# Swapping side chains on a nanobody against ribosomal protein uL4

The nanobody studied here covers a patch of large ribosomal subunit protein uL4 from Dinoroseobacter shibae where the N-terminal strand lies near two helix ends and their adjoining loops. This surface mixes hydrophobic side chains, charged groups and exposed backbone.

Target sequence: MKLDVIKLDGEAAGSVELDEALFGLEPRADILHRVVRWQRNKAQAGTHKVKTRSEVSYSTKKIYRQKGTGGARHGARSAPIFRKGGIYKGPTPRSHAHDLPKKFRKLGLKHALSAKAKAGELVVIDMATSEGKTATLAKQIKNLGWKRALVIDGAQVDAGFAKAAANIDTLDVLPSMGANVYDILKRDTLVLTKAGVEALEARLK

Starting nanobody: QLQLVESGGGLVQAGGSMRLSCAASRNPLIYEVGWHRQAPGKQRELVAKIRLSSTDYADSVKGRFTISRDNTKNTVYLQMNSLKVEDTAVYYCAAWLQFSEETYWGQGTQVTVSS

A model of the two together, with the target as the first chain:
């Protein structure tokens, strides 16, 4: 699947071919829920006091309740009968909440990337670079119309971009190895650099 | 799903100007967005389209119509100048992704050009 590449100033920068095995899957909410639950459980064990409970809970519950209640809105008021075939597809593995298999984490990431692409919330940029001035970067992301964005770069994030982005509450940046389902689904816009696309494709093969 | 709402239509005299707005429910940056029109008894036709900084126009409106986009407002505009009676139609906003066959349509807005 082919996508336009843009610059931070909004100009066209060519195109990129995205691997459909990573970006073209039909998103499965059960897979995404399992990975997010696993991530939140690990974060609570290590950094519980650092996270803002209300904001994280609101975003997660709103997203998953809307997806989950889609089954309850099957148009027939006898929801239990229709839920038998749709929402619960087998046991919920409580043992996996402690340590998800690596292949399952990769599968979850593929579904998260595919969900963003299908929703029209995936943008590819040529480079995420900055001279470190927060005001300049903030103007660029405003002109692009990004409200809450996550940038995923290649193996390393540009030091100037990271410095400029640090003071922008609505923008976060991660290297490719930091990419995860929770952060991807939490933001309105997922932004990949060309280097980030290549690194994610290598990581998820 | 992407929702599109047109506004700005109405009655205008020939030679006049009008600006249509297409408000999108989310950032249209990666979408190709176009204006189509359908006159009574005619087939719907593409009038103008925009993708990033690239624009394209039907021959019948070149030099008179300008399509533009404001990503901060999730809005695409059609500036229509030197309007003619034959520009009378329902104008529809449409958006599509490059890798999808799905097209999202607005409800349309009536433009009537009187002589």
């Amino acid at each position: 699947m082919k996508l336009d590449v843009i610059k931070l100033d909004g100009e066209a920068a060519g195109s990129v071919e995205l691997d459909e095995a990573l970006f073209g899957l039909e998103p499965r909410a059960d897979i995404l829920h399992r990975v997010v639950r696993w991530q939140r459980n690990k974060a609570q064990a290590g950094t519980h006091k650092v996270k803002t409970r209300s904001e994280v809970s609101y975003s997660t519950k709103k997203i998953y309740r809307q997806k989950g209640t889609g089954g309850a809105r099957h148009g027939a008021r006898s929801a239990p009968i229709f839920r038998k075939g749709g929402i619960y597809k087998g046991p919920t593995p409580r043992s996996h909440a402690h340590d998800l298999p690596k292949k399952f984490r990769k599968l979850g990431l593929k579904h998260a990337l595919s969900a963003k692409a299908k929703a029209g919330e995936l943008v590819v940029i040529d480079m995420a670079t900055s001279e470190g001035k927060t005001a300049t970067l903030a103007k660029q992301i405003k002109n692009l119309g990004w409200k809450r964005a996550l940038v995923i770069d290649g193996a390393q994030v540009d030091a100037g971009f990271a410095k400029a982005a640090a003071n922008i509450d609505t923008l976060d940046v991660l290297p490719s190895m930091g990419a995860n389902v929770y952060d991807i689904l939490k933001r309105d816009t997922l932004v990949l650099t060309k280097a980030g696309v290549e690194a994610l494709e290598a990581r998820l093969k | 799903q992407l929702q599109l709402v047109e506004s700005g239509g109405g009655l205008v005299q020939a030679g006049g100007s009008m600006r249509l707005s297409c408000a999108a429910s989310r950032n249209p940056l990666i979408y190709e967005v176009g204006w189509h029109r359908q006159a009574p008894g005619k087939q719907r036709e593409l009038v103008a389209k925009i993708r990033l900084s690239s624009t394209d126009y039907a021959d019948s409106v070149k030099g008179r119509f300008t399509i533009s986009r404001d990503n901060t407002k999730n809005t695409v505009y059609l500036q229509m100048n030197s309007l003619k009676v034959e520009d009378t139609a329902v104008y529809y906003c449409a958006a599509w992704l490059q890798f999808s066959e799905e097209t999202y349509w607005g409800q349309g807005t009536q433009v009537t050009v009187s002589s």

Every structure and change in binding below is computed by a model, not measured. Residues are numbered sequentially along each chain, without an antibody numbering scheme. Each step makes one or more swaps in the binder and is compared with the template, the best design so far.

## Step 1: Arg51 to Lys

Arg51, in the binder's CDR2 loop, forms a salt bridge with target Asp4. With Lys in its place, computed binding goes down. The bridge survives, but binder Arg26 loses its hydrogen bond to the backbone of target Ala119, so the cost may be indirect.

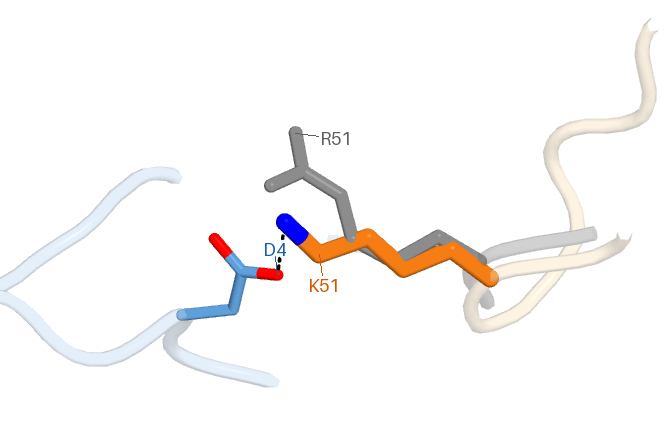
Arg51 to Lys beside target Asp4, with the old side chain gray, the new one orange and target residues blue. In every panel, a dashed line is a polar contact in that particular model; some don't hold up in repeat predictions, and the text doesn't count them.

## Step 2: Asn27 to Met, Leu29 to Val, Gln98 to Asp

In CDR1, Asn27 hydrogen-bonds to the backbone of target Leu144 and Gly145, while Leu29 grazes a hydrophobic patch. Gln98, in CDR3, hydrogen-bonds to target Asp4. Predicted affinity falls sharply with these swaps, and the binder cannot be placed reliably. Met lacks Asn's amide and Asp may repel Asp4, but their effects cannot be separated.

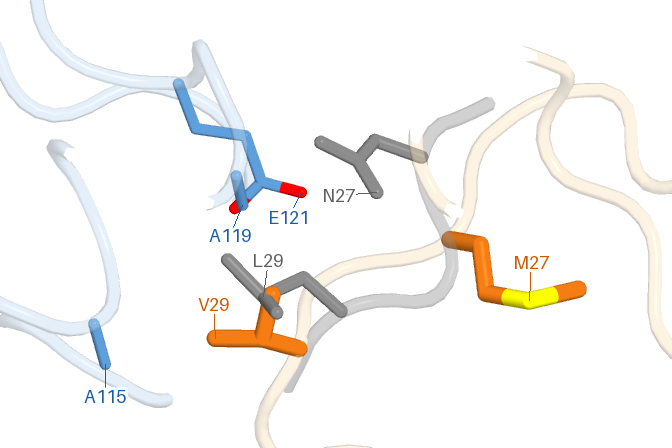
Leu29 to Val and Asn27 to Met, with the old binder overlaid on the new pose near target Ala115, Ala119 and Glu121.

## Step 3: Asn27 to Thr, Arg51 to Lys, Phe99 to Thr

Asn27 holds the target backbone, Arg51 pairs with target Asp4, and Phe99 in CDR3 rests against target Met1, Leu3 and Ala117. Computed binding goes up, and all three swaps enter the template.

Thr27 still bonds to target Leu144, and Lys51 keeps the salt bridge. Thr99 retains Phe's neighbours and adds a hydrogen bond to the Ala117 backbone, a plausible but unproven source of the gain.

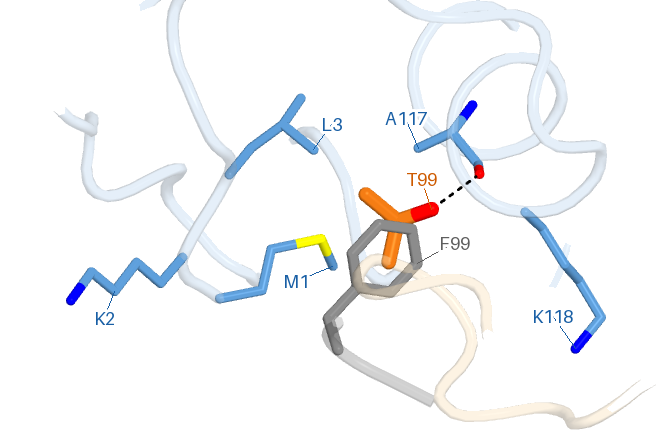
Phe99 to Thr among target Met1, Leu3 and Ala117.

## Step 4: Gln98 to Asn

Gln98 lies against target Leu3 and bonds to the backbone of target Asp4. Shortening it to Asn sends computed binding far down and leaves the pose uncertain. One carbon shorter, the side chain probably cannot bring its amide to the strand.

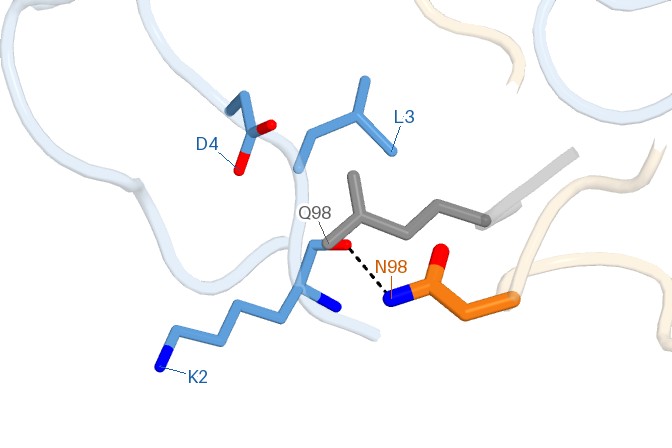
Gln98 to Asn beside target Lys2, Leu3 and Asp4.

## Step 5: Arg26 to Lys, Thr27 to Asn

Arg26, in CDR1, forms a salt bridge with target Glu121, while Thr27 bonds to target Leu144 and touches Gly145. Predicted affinity rises, and both swaps are kept.

Lys26 preserves the bridge and bonds to the backbone of target Ala119, and the restored Asn27 bonds to both Leu144 and Gly145. Either added backbone bond could contribute.

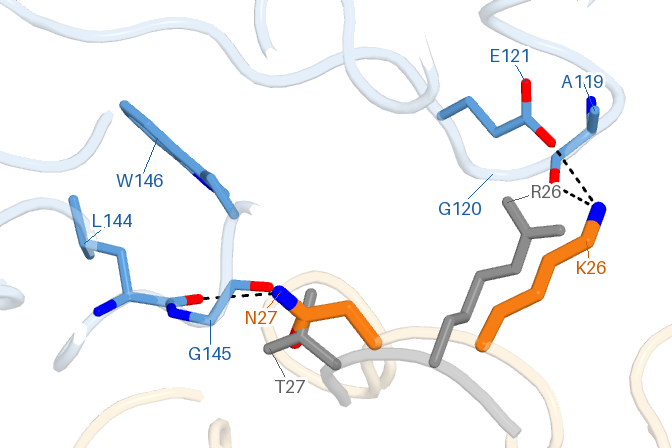
Arg26 to Lys and Thr27 to Asn with target Ala119, Glu121, Leu144 and Gly145.

## Step 6: Lys26 to Arg, Leu97 to Pro, Thr99 to Val

Lys26 engages target Ala119 and Glu121, Leu97 in CDR3 covers target Gly120, and Thr99 bonds to target Ala117. Together the swaps take computed binding steeply down. The bonds to Ala119 and Ala117 disappear, and Pro97 makes no lasting contact. Proline may also distort CDR3, since neighbouring Gln98 lets go of target Lys2.

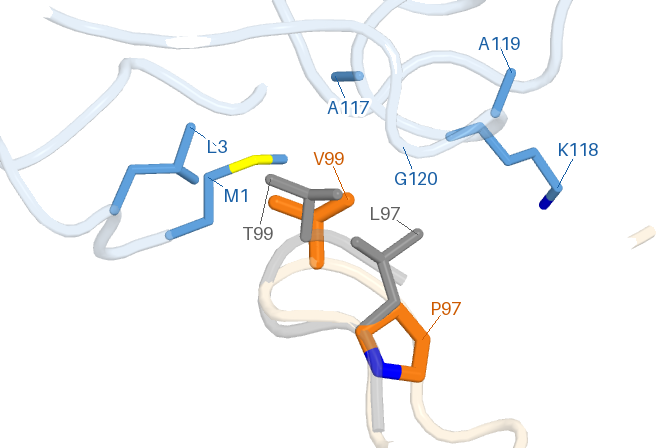
Thr99 to Val and Leu97 to Pro near target Met1, Leu3, Ala117 and Gly120.

## Step 7: Thr99 to Val, Glu102 to Arg

Thr99 sits against target Met1, Leu3 and Ala117, and Glu102 in CDR3 only brushes target Lys118. Predicted affinity holds about level, so the template stays. Val99 keeps Met1 and Leu3 but loses Ala117, and Arg102 finds no steady partner. The Thr hydroxyl thus seems dispensable, unless other changes compensate.

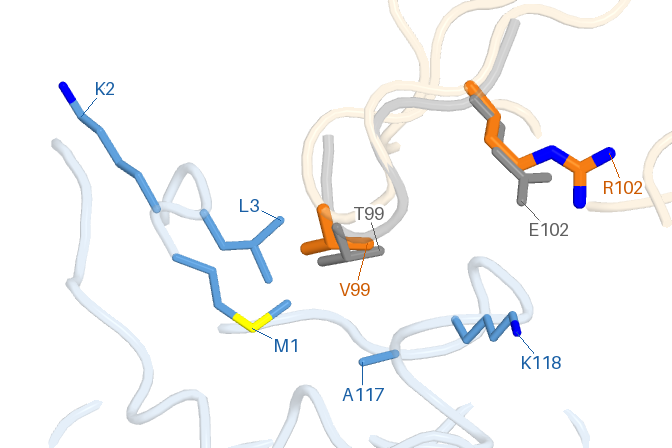
Thr99 to Val and Glu102 to Arg near target Met1, Leu3, Ala117 and Lys118.

## Step 8: Lys26 to Gln, Gln98 to Asn

Lys26 pairs with target Glu121, and Gln98 bonds to the backbone of target Lys2 and Asp4. After both swaps, predicted affinity falls a long way, with no dependable pose. Gln26 cannot form a salt bridge, though step 4 suggests Asn98 alone could explain the loss.

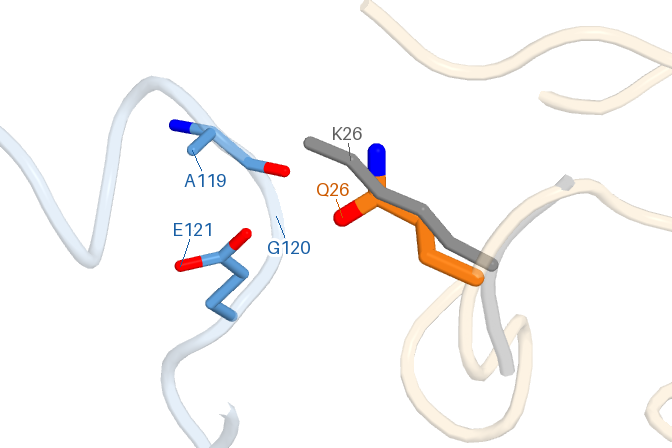
Lys26 to Gln beside target Ala119, Gly120 and Glu121.

## Step 9: Lys26 to Arg, Ile30 to Thr, Tyr31 to Phe

These CDR1 residues face one target stretch: Lys26 holds Ala119 and Glu121, Ile30 touches Gly120, and Tyr31 skims Ala119 and Gly120. Computed binding is essentially unchanged, and the swaps are not kept. Arg26 retains both partners, Thr30 meets target Val123, and Phe31 covers Gly120. Gains and losses elsewhere may cancel.

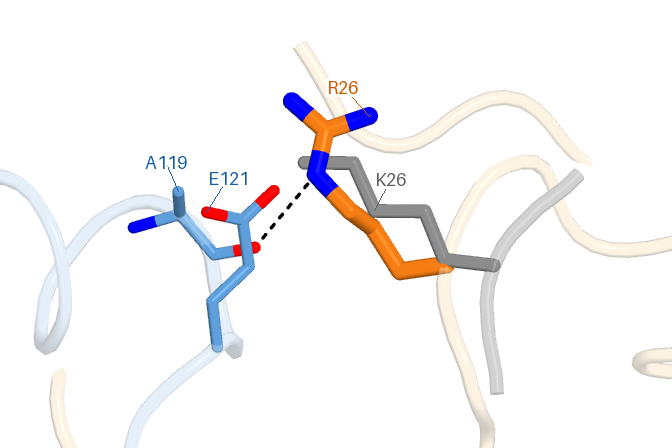
Lys26 to Arg with target Ala119 and Glu121.

## Step 10: Asn27 to His, Leu29 to Tyr, Ser100 to Asp

Asn27 grips the target backbone, Leu29 nestles against target Ile6 and Leu144, and Ser100 in CDR3 just reaches target Lys118. Computed binding goes down heavily, and no trustworthy pose emerges. Two new rings may crowd CDR1, although no single swap can be blamed.

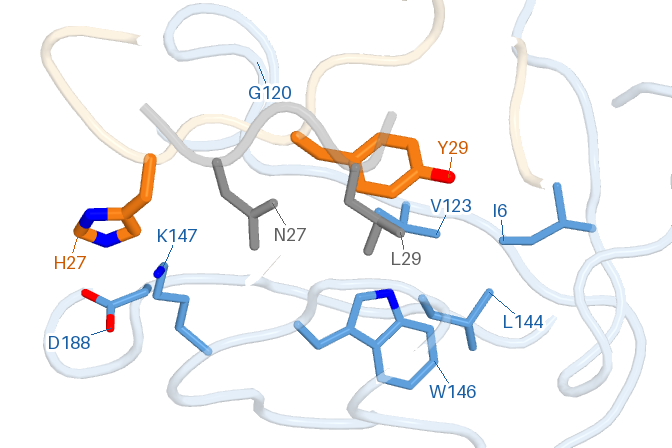
Leu29 to Tyr and Asn27 to His, with the old binder overlaid on the new pose near target Ile6, Val123, Leu144 and Trp146.

## Step 11: Asn27 to Ile, Tyr31 to Arg, Thr99 to Trp

Asn27 and Thr99 both bond to target backbone, whereas Tyr31 makes only glancing contact. The swaps bring a large fall in predicted affinity, and the binder's placement becomes unclear. Ile's side chain cannot hydrogen-bond, and Trp may be too large even for a site that accepts Phe.

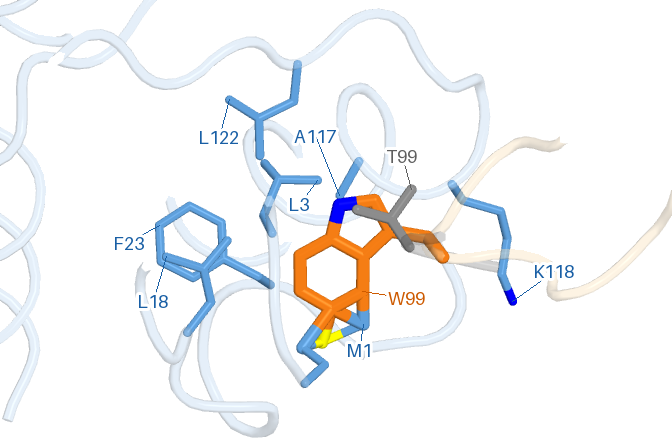
Thr99 to Trp among target Met1, Leu3, Leu18, Phe23 and Ala117.

## Step 12: Asn27 to His

Asn27, bonded to target Leu144 and Gly145, now changes alone. Predicted affinity falls sharply. His27 turns to target Gly120 and Glu121, while binder Lys26, Leu29 and Ile30 all lose contacts. The ring apparently cannot mimic the amide and displaces CDR1.

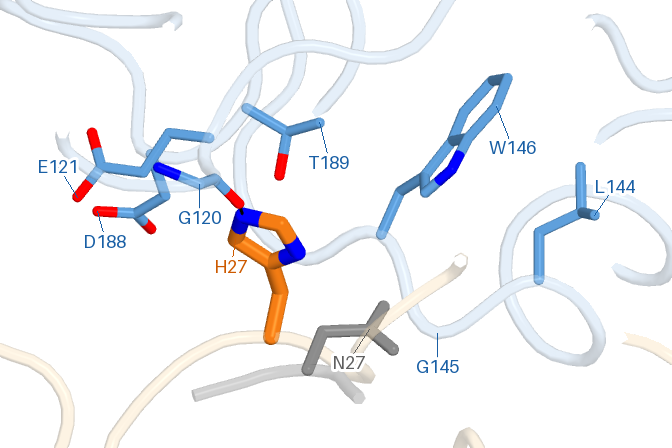
Asn27 to His with target Gly120, Glu121, Leu144 and Gly145.

## Step 13: Asn27 to Ala, Lys51 to Arg, Leu97 to Thr

Asn27 holds target Leu144 and Gly145, Lys51 pairs with target Asp4, and Leu97 covers target Gly120. Computed binding goes far down, without a credible pose. Since Arg51 outranks Lys in step 1, the other two swaps are likelier causes.

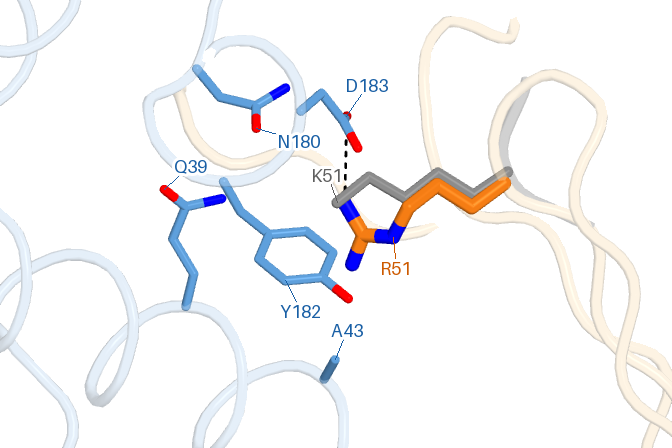
Lys51 to Arg, with the old binder overlaid on the new pose near target Gln39, Tyr182 and Asp183.

## Step 14: Ser53 to Lys

Ser53, in CDR2, scarcely reaches target Glu11. With Lys there, predicted affinity rises slightly, and the swap joins the template. Lys53 lies along target Gly10 and Glu11 and forms a salt bridge with the latter. Such bridges compete with water, which may keep the gain small.

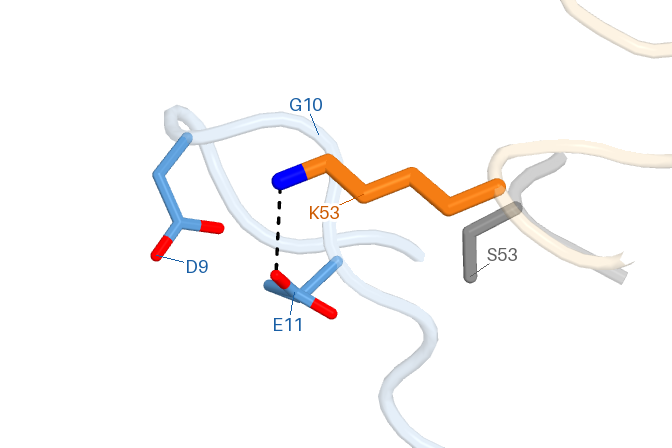
Ser53 to Lys beside target Asp9, Gly10 and Glu11.

## Step 15: Asn27 to Leu

Leu, similar in size but nonpolar, replaces the Asn27 that bonds to target Leu144 and Gly145. Computed binding goes down steeply. Leu27 has no stable partner, and its CDR1 neighbours lose the same contacts as in step 12. Size alone appears insufficient without hydrogen bonding.

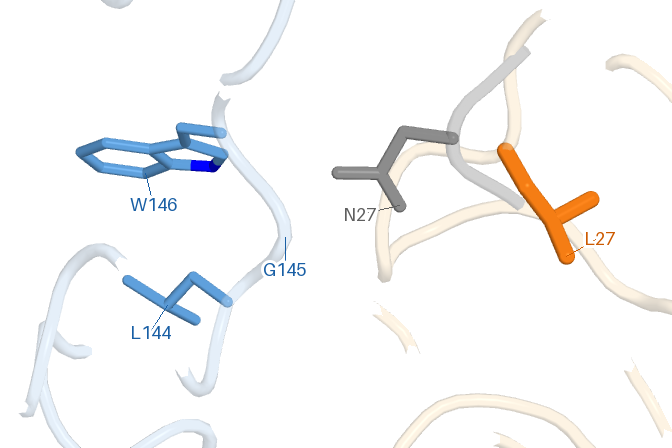
Asn27 to Leu beside target Leu144, Gly145 and Trp146.

## Step 16: Lys26 to Arg, Ser54 to Glu, Leu97 to Asn

Lys26 holds target Ala119 and Glu121, Ser54 in CDR2 has no regular contact, and Leu97 rests on target Gly120. Predicted affinity falls by a wide margin.

Arg26 loses Ala119, Glu54 stays unpaired, and Asn97 bonds to the backbone of target Lys118. As in step 6, binder Gln98 loses its bond to target Lys2, hinting that Leu97 helps position CDR3.

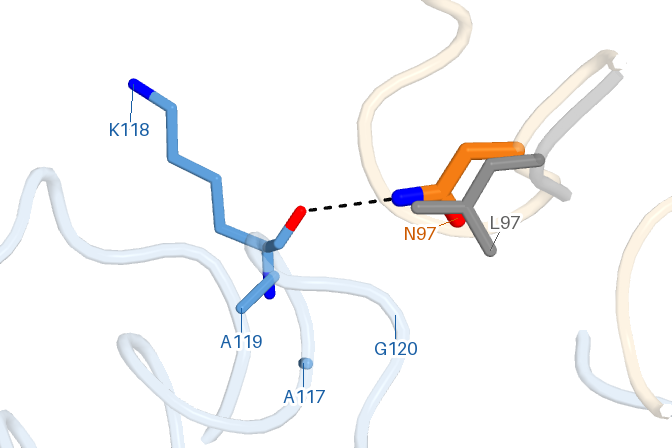
Leu97 to Asn near target Lys118, Ala119 and Gly120.

## Step 17: Ser100 to Thr

Ser100 makes only faint contact with target Lys118. Computed binding goes up with Thr, which is carried forward. Thr100 presses against Lys118, probably through its extra methyl group, and binder Gln98 gains a hydrogen bond to target Asp4.

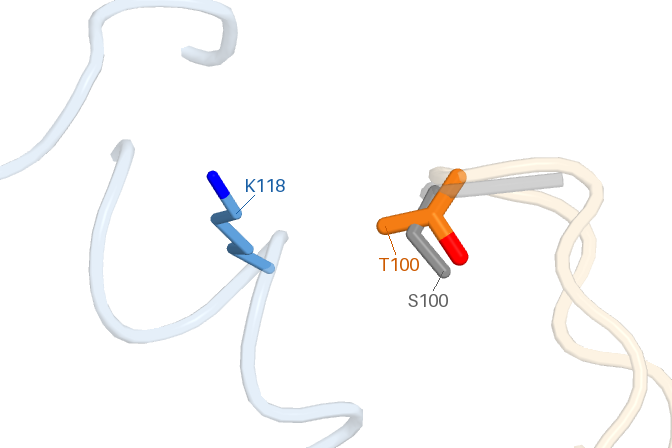
Ser100 to Thr beside target Lys118.

## Step 18: Lys53 to Arg

In the current template, Lys53 bonds to the backbone of target Asp9 and pairs with target Glu11. Swapping in Arg leaves predicted affinity about the same, so Lys stays. Arg53 makes the same contacts, suggesting that either long, positive side chain serves.

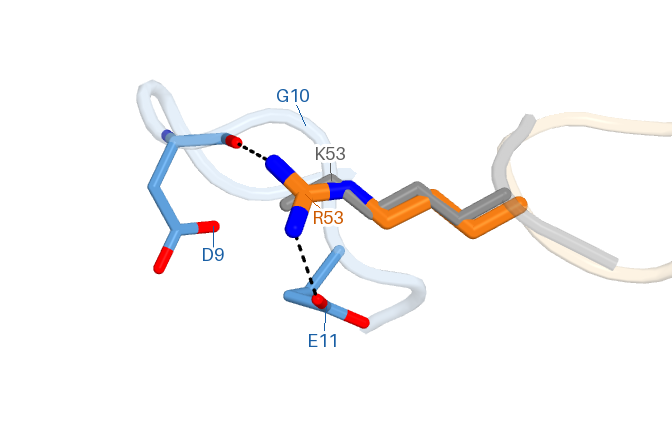
Lys53 to Arg beside target Asp9, Gly10 and Glu11.

## The resulting design: Arg26 to Lys, Arg51 to Lys, Ser53 to Lys, Phe99 to Thr, Ser100 to Thr

The template from step 17 ranks best overall, with a confidently modelled interface and predicted affinity far above that of the start.

Final sequence: QLQLVESGGGLVQAGGSMRLSCAASKNPLIYEVGWHRQAPGKQRELVAKIKLKSTDYADSVKGRFTISRDNTKNTVYLQMNSLKVEDTAVYYCAAWLQTTEETYWGQGTQVTVSS

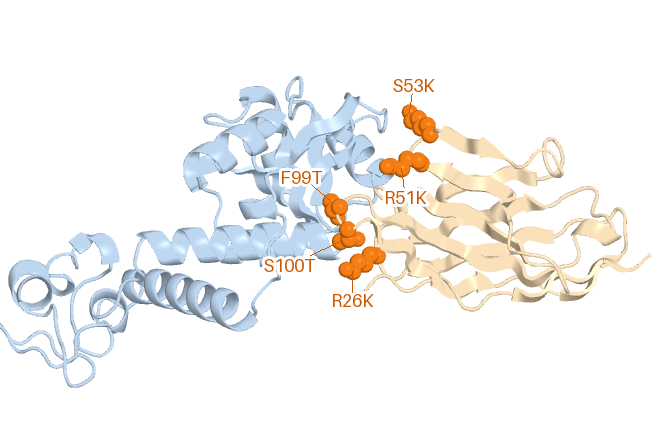
The whole final complex, with the target pale blue, the binder pale orange and side chains that differ from the start as orange spheres.

## What this target wants from a binder

Above all, the predictions favor amides that reach exposed target backbone: binder Asn27 at Leu144 and Gly145, and binder Gln98 at Lys2 and Asp4. Thr27 is tolerated in one combination, but His27, Leu27 and Asn98 are each very costly alone.

They also favor positive side chains at binder positions 26, 51 and 53, facing target Glu121, Asp4 and Glu11 respectively. Lys and Arg both form these bridges. Although Lys51 is carried forward, Arg ranks higher in the only direct comparison at that position.

For packing, the predictions favor Thr100 against target Lys118 and accept a compact Thr or Val at binder position 99, beside target Met1 and Leu3. Binder Leu29, on target Ile6, Leu144 and Trp146, and binder Leu97, on target Gly120, seem best retained. Computed binding goes far down in every variant that replaces either, though neither is changed alone.